# Side-chain changes in a minibinder against Transportin-2-like

The target was Transportin-2-like from Neognathae.

Target sequence: MFWFPNSEPRIPAVLQALQPQNQHLFALAVDEDPEVRKNVCRALVMLLEVRIDRLIPHMYSIIQYMLQRTQDSDENVALEACEFWLTLAEQPICKDVLTAHLVQLIPILVHGMRYSEIDIILLK

Starting binder sequence: PSEDALRRAAKLKSARASVIVRHINRVGGQDLVEEHRDDYLRIARVLAHFNPSLARELQRVIDA

Backbone model:
Amino acid sequence: MFWFPNSEPRIPAVLQALQPQNQHLFALAVDEDPEVRKNVCRALVMLLEVRIDRLIPHMYSIIQYMLQRTQDSDENVALEACEFWLTLAEQPICKDVLTAHLVQLIPILVHGMRYSEIDIILLK
Amino acid sequence: PSEDALRRAAKLKSARASVIVRHINRVGGQDLVEEHRDDYLRIARVLAHFNPSLARELQRVIDA
């Protein structure tokens, strides 16, 4: 269960989707509907704030998912992915996780800010 | 592009720059900043038009 229509995820269903045997189901949900991808990101942000203890065993899988969502073609999904990274950075117990993935995250963020239509407009 | 599209694009650019600043300040990685220095300088110039405080924060990260 990767998605809830009312945007209030049930923590057990999200945690069940994060199990290693269910990683393929995450990938399939990503491909089909940007609203579902956005709501999964939002659920992960909420869990970081209220139940980070439940995310810790799955953190590397979550990081891989969120690196892909940072590059999402839907700007609302990408924005939620940025909220995830900002929320993660506030968590003291995740410093080692941040350090380990910074080399992947920084180039993705830099690339996403290059050669945009808004750059052309704003610099003129 | 519409004004709404420009506002959404500016919001996303600001959010991405905020993530960079927050992570570098939190855990370091100035060698990664140096590797992408020209890109960061371009980003700071663009940010200065609509989020000058964030542009200054990014510039501090670049200069550190």
């Amino acid at each position: 269960m990767f998605w809830f229509p009312n945007s209030e995820p049930r923590i057990p269903a999200v945690l069940q989707a994060l199990q290693p045997q269910n990683q393929h189901l995450f990938a399939l949900a990503v491909d089909e509907d940007p609203e579902v991808r956005k709501n999964v990101c939002r659920a992960l942000v909420m869990l970081l704030e209220v139940r980070i203890d439940r995310l810790i065993p799955h953190m590397y899988s979550i990081i891989q998912y969120m690196l892909q969502r940072t590059q999402d073609s839907d700007e609302n999904v990408a924005l939620e992915a940025c909220e995830f990274w900002l929320t993660l950075a506030e968590q003291p117990i995740c410093k080692d996780v941040l350090t380990a993935h910074l080399v992947q995250l920084i180039p993705i963020l830099v690339h996403g800010m290059r050669y945009s239509e808004i750059d052309i407009i704003l610099l003129k | 592009p519409s004004e709404d599209a420009l506002r959404r694009a500016a919001k996303l650019k600001s959010a991405r720059a905020s993530v960079i600043v927050r992570h570098i300040n939190r855990v370091g990685g100035q060698d990664l900043v140096e590797e992408h220095r020209d890109d960061y300088l371009r980003i700071a110039r663009v940010l200065a038009h609509f989020n000058p405080s964030l542009a200054r924060e990014l510039q501090r990260v670049i200069d550190a």

All structures and binding outcomes were predicted from modeled complexes, and none was measured.

## 1. L6N and I43L

Binder L6, in helix 1, lay against target I118, and binder I43, in helix 2, against target M113. Introduced into the binder, L6N and I43L compromised predicted affinity. L43 kept its contact, but N6 only grazed target L122, so lost hydrophobic contact at position 6 was a plausible cause.

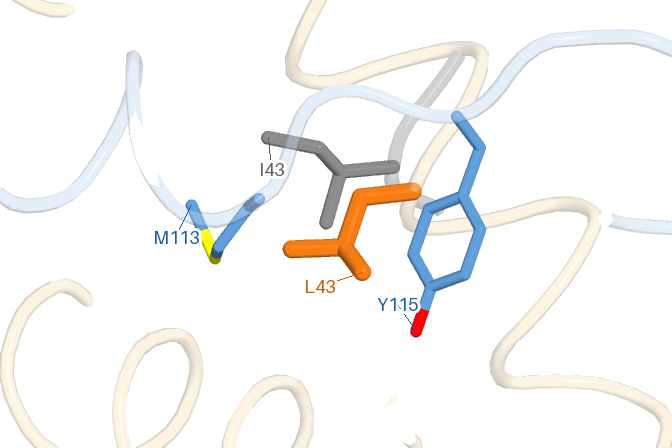
I43L is shown with target M113 and Y115, with the old side chain gray, the new one orange and target residues blue. Dashes in these pictures mark polar contacts in a single prediction; only those that persist from model to model count as bonds in the text.

## 2. L6V and A9S

Binder L6 and A9 both touched target I118. The modeled complex suggested that L6V with A9S loosened binding. V6 met target L123 instead, S9 merely brushed target E75, and binder K13 lost its salt bridge. Giving up the nonpolar cover of I118 may explain the decline.

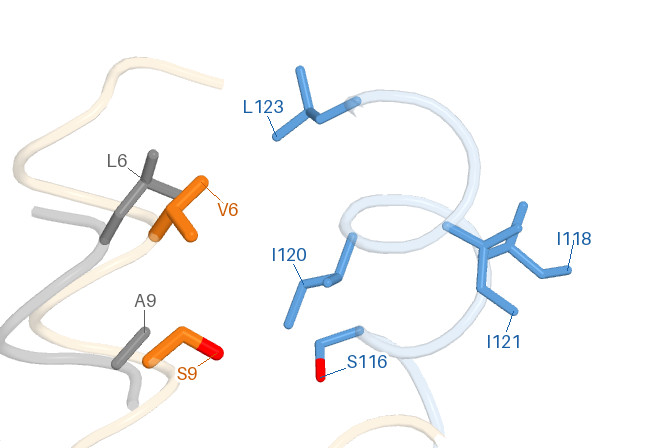
L6V and A9S are shown with target I118, I121 and L123.

## 3. R8K, R16I and A17F

In helix 1, R8 formed a salt bridge with target E75, R16 hydrogen-bonded to the backbone of target T70 and G112, and A17 grazed target M113. Against the running best, the R8K, R16I and A17F mutant lost heavily on predicted affinity. It could not be placed reliably on the target, leaving no contacts to explain the loss.

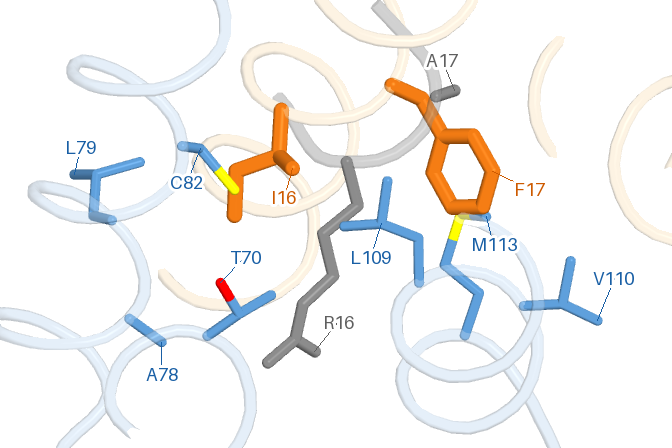
R16I and A17F are overlaid on the earlier design's pose beside target T70, L109 and M113.

## 4. A5R and K13V

Binder A5 had no stable partner, while K13 hydrogen-bonded to target M113 and S116 and paired with target D119. Together, A5R and K13V improved predicted affinity and were carried forward. R5 found no lasting contact, and V13 rested against M113. Valine may suit that methionine without the cost of desolvating a charge, although neither change was tested alone.

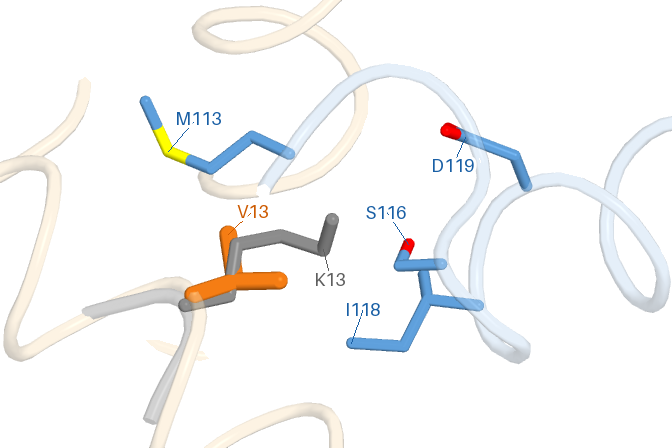
K13V is shown with target M113, S116, I118 and D119.

## 5. H23V and L47M

Binder H23 sat among target W85, L98, L102 and L105, while L47, in helix 2, had no steady partner. Modeling suggested that H23V with L47M tightened binding, and this mutant became the running best. V23 touched L102, M47 stayed off the interface, and binder R22 gained contacts with target L86 and A89. The hydrophobic patch may prefer valine to polar histidine, though M47 could also have contributed.

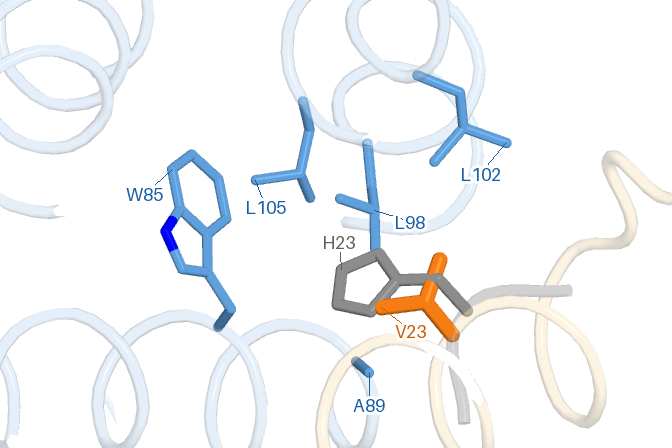
H23V is shown with target W85, L98, L102 and L105.

## 6. R8N and A15I

Binder R8 paired with target E75, and A15 lay against target C82. The R8N and A15I mutant lost to the running best on predicted affinity. I15 additionally reached target E83 and L86, but N8 lost the salt bridge and binder R16 its hydrogen bond to target T70. The bulkier isoleucine may have displaced the helix.

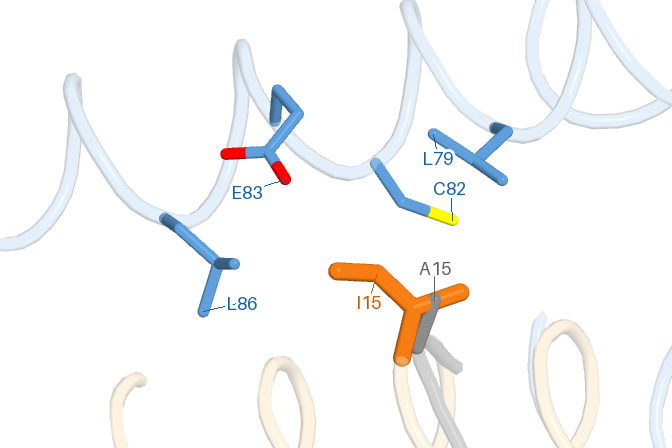
A15I is shown with target L79, C82, E83 and L86.

## 7. A10F, I20F and R22N

Binder A10 grazed target I118, I20 touched target L109, and R22 engaged target L86, A89 and E90. Combining A10F, I20F and R22N compromised predicted affinity. F10 brushed target Y115, F20 met target I106, and N22 kept only L86. Binder positions 22 and 26 both lost their salt bridges to E90, a likely cost.

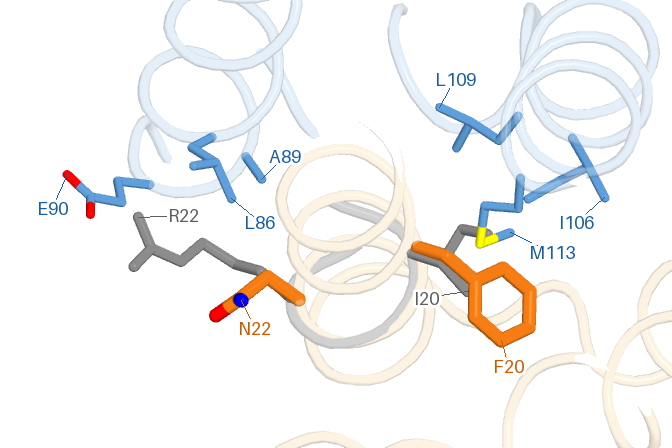
R22N and I20F are shown with target L86, E90, I106 and L109.

## 8. R8K and V27D

Binder R8 paired with target E75, and V27, late in helix 1, nestled against target K95, L98 and L102. The model suggested that R8K with V27D greatly loosened binding. Both new residues made only marginal contacts. A carboxylate beside leucines was probably costly, although the lost E75 salt bridge may have added to the effect.

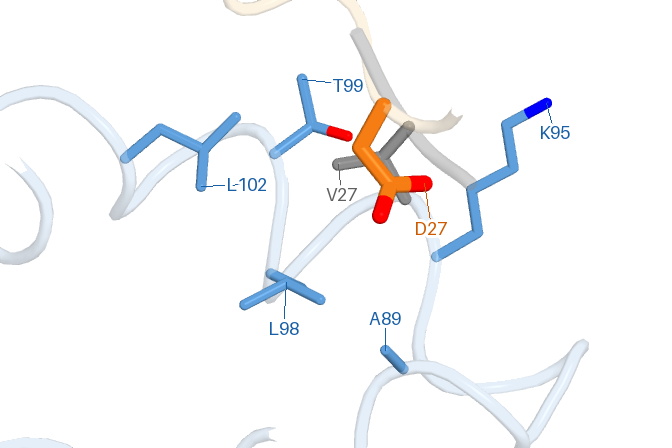
V27D is shown with target K95, L98, T99 and L102.

## 9. A10L and K11P

Binder A10 skimmed target I118, and K11 lay on target L79. Against the running best, the A10L and K11P mutant tied on predicted affinity and was not kept. L10 had no stable partner, and P11 scarcely reached L79. Binder R8 lost its salt bridge to target E75, suggesting that this pairing was dispensable.

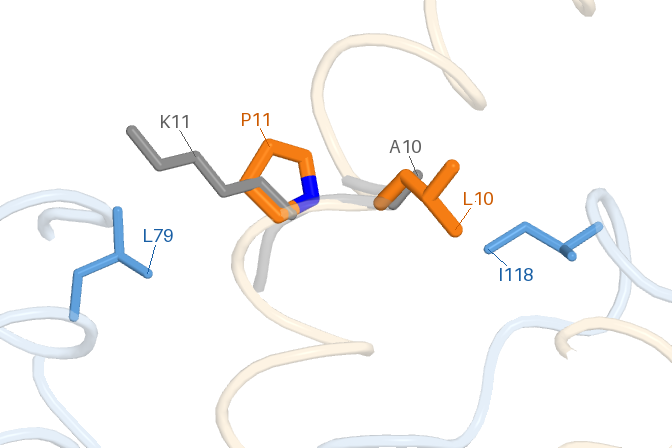
K11P and A10L are shown with target L79 and I118.

## 10. L12R, I20F and Y40L

Binder L12 touched target A78 and L79, I20 target L109, and Y40, in helix 2, target V110. Introduced together, L12R, I20F and Y40L improved predicted affinity and entered the running best.

R12 lay against target E75 and hydrogen-bonded to the backbone of target G112 and R114, F20 covered target I106 and M113, and L40 made only light contact. Binder R5 also engaged target S116 and I118. Arginine's reach toward backbone carbonyls and phenylalanine's broad nonpolar face may both have helped, but neither was isolated, and I20F had also appeared in a losing mutant.

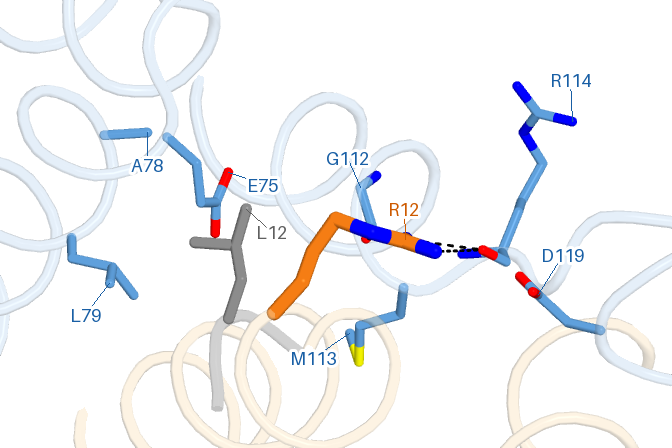
L12R is shown with target E75, A78, L79, G112 and R114.

## 11. A17K, V27Y and L32Y

Binder A17 grazed target M113, V27 touched target K95, L98 and L102, and L32, in helix 2, met target L102, V103 and I106. Modeled binding was unchanged by A17K, V27Y and L32Y, which were set aside. K17 reached M113, Y27 hydrogen-bonded to the backbone of target A89, and Y32 shifted toward target V110. Contacts lost by binder R22 may have offset these gains.

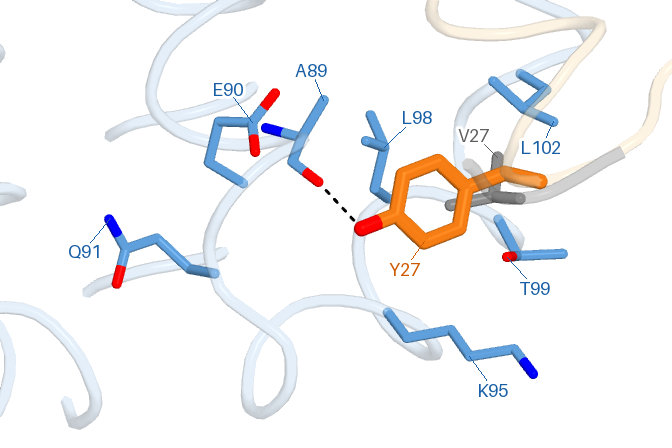
V27Y is shown with target A89, K95, L98 and L102.

## 12. A17S and R22I

Binder A17 lay near target M113, while R22 held target L86, A89 and E90. The A17S and R22I mutant tied on predicted affinity, so the running best stood. S17 touched M113 and I22 retained L86, while binder R26 exchanged its E90 salt bridge for a backbone hydrogen bond to A89. Such contacts apparently could compensate for lost charge pairing.

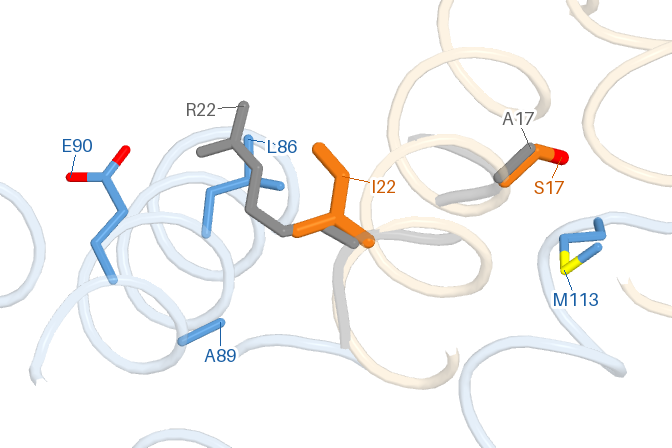
R22I and A17S are shown with target L86, A89, E90 and M113.

## 13. R5K and A17E

Binder R5 engaged target S116, I118 and D119, and A17 brushed target M113. Introducing R5K and A17E conserved predicted affinity, and neither was retained. K5 moved to target L122, and E17 touched M113. The polar bonds of R5 therefore seemed replaceable.

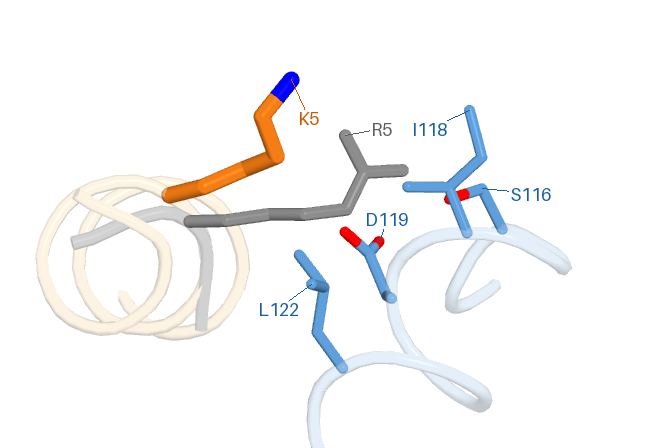
R5K is shown with target S116, I118, D119 and L122.

## 14. R26K and L40Y

Binder R26 touched target A89 and paired with target E90, while L40 skimmed target V110 and M113. The modeled complex suggested that R26K with L40Y loosened binding relative to the running best. K26 kept both interactions and Y40 made fuller contact, though binder H36 lost target P107. The contacts did not clearly explain the decline.

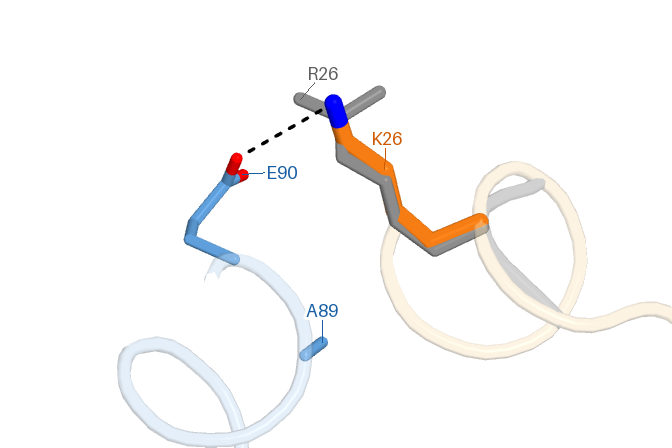
R26K is shown with target A89 and E90.

## 15. K11R, V27L and V46A

Binder K11 touched target L79, V27 target K95, L98 and L102, and V46, in helix 2, target Y115. The K11R, V27L and V46A mutant tied with the running best on predicted affinity and was dropped. Each new residue kept the same partners, probably because each preserved the old side chain's character.

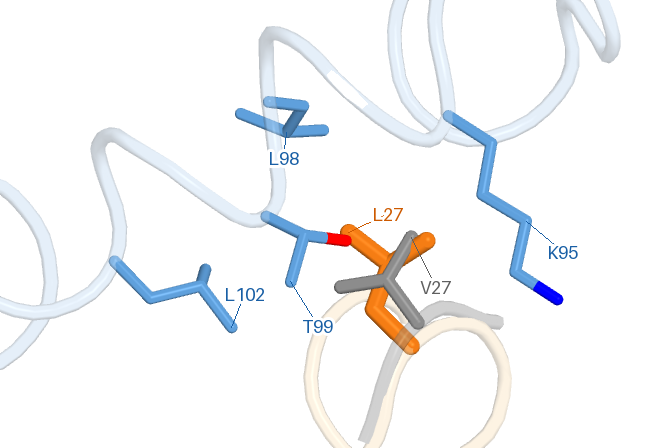
V27L is shown with target K95, L98 and L102.

## 16. L6Y, R12A and V46A

Binder L6 touched target D119, L122 and L123, R12 bonded to target G112 and R114, and V46 met target Y115. Together, L6Y, R12A and V46A conserved predicted affinity and were not adopted. Y6 moved to target I121 and A46 to target L122, while A12 lost the backbone hydrogen bonds. Those bonds were apparently not essential in this combination.

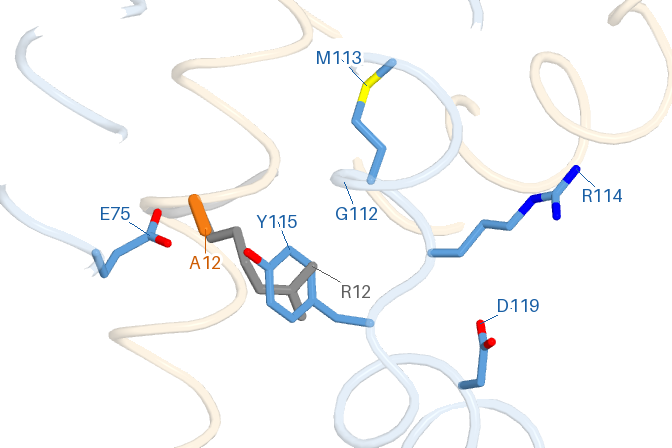
R12A is shown with target E75, G112 and R114.

## 17. R5E and F50N

Binder R5 formed a salt bridge with target D119, and F50, in helix 2, lay against target Y115. Modeling suggested that R5E with F50N did not alter binding, leaving the running best in place. E5 had no lasting contact, and N50 met target L123. Tolerance of a charge reversal suggested that position 5 contributed little.

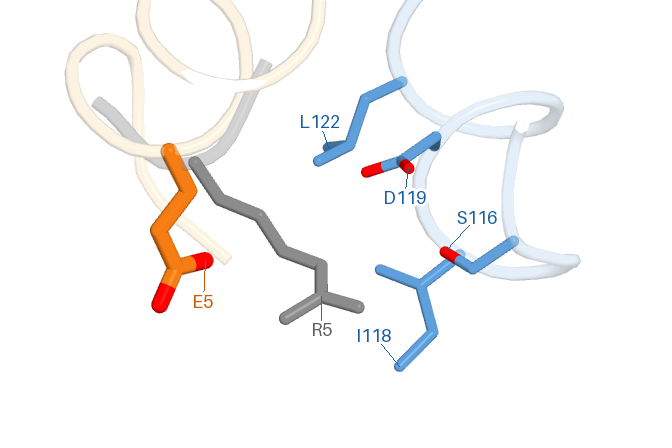
R5E is shown with target S116, I118 and D119.

## 18. L6I, R16V and V46E

Binder L6 touched target D119, L122 and L123, R16 engaged target E75, L109 and G112, and V46 met target Y115. The L6I, R16V and V46E mutant tied on predicted affinity and was not kept. I6 held the same partners, V16 touched target L109, G112 and M113, and E46 grazed target I120. Binder R8 took over the E75 salt bridge, possibly compensating for R16.

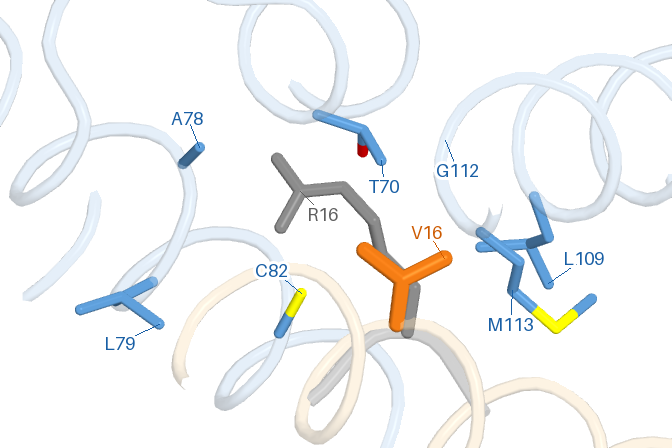
R16V is shown with target L109, G112 and M113.

## The resulting design and the target's preferences

Mutant 10 was the best design overall. It carried A5R, L12R, K13V, I20F, H23V, Y40L and L47M, had a confidently modeled interface, and was predicted to bind far better than the starting binder.

Final binder sequence: PSEDRLRRAAKRVSARASVFVRVINRVGGQDLVEEHRDDLLRIARVMAHFNPSLARELQRVIDA

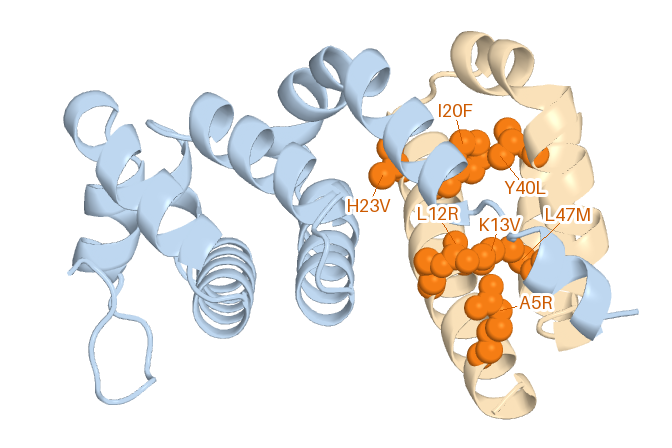
The final complex is shown with the target pale blue, the binder pale orange and side chains that differ from the start as orange spheres.

The predictions favored a largely nonpolar face on binder helix 1: valine at 13 against target M113, alanine at 15 against target C82, phenylalanine at 20 across target I106 and M113, and hydrophobic residues at 23 and 27 beside target L98 and L102. Binder V19, never varied, sat among target C82, W85, L86 and L109. Helix 2 extended this face through L32, H36 and I43.

Around that core, the favored design placed arginines at 12 and 16 near target E75 and at 22 and 26 near target E90. Those at 12, 16 and 22 were replaceable in some combinations, whereas the predictions favored keeping R26 and L40 together. Binder positions 5, 11, 46 and 50 were permissive.

The predictions argued against a negative charge at binder position 27, added bulk at 15, phenylalanine at 17, and shortening L6. Every mutant that replaced R8 also lost, although its salt bridge appeared dispensable. Because changes always came in groups, each of these preferences remained an inference.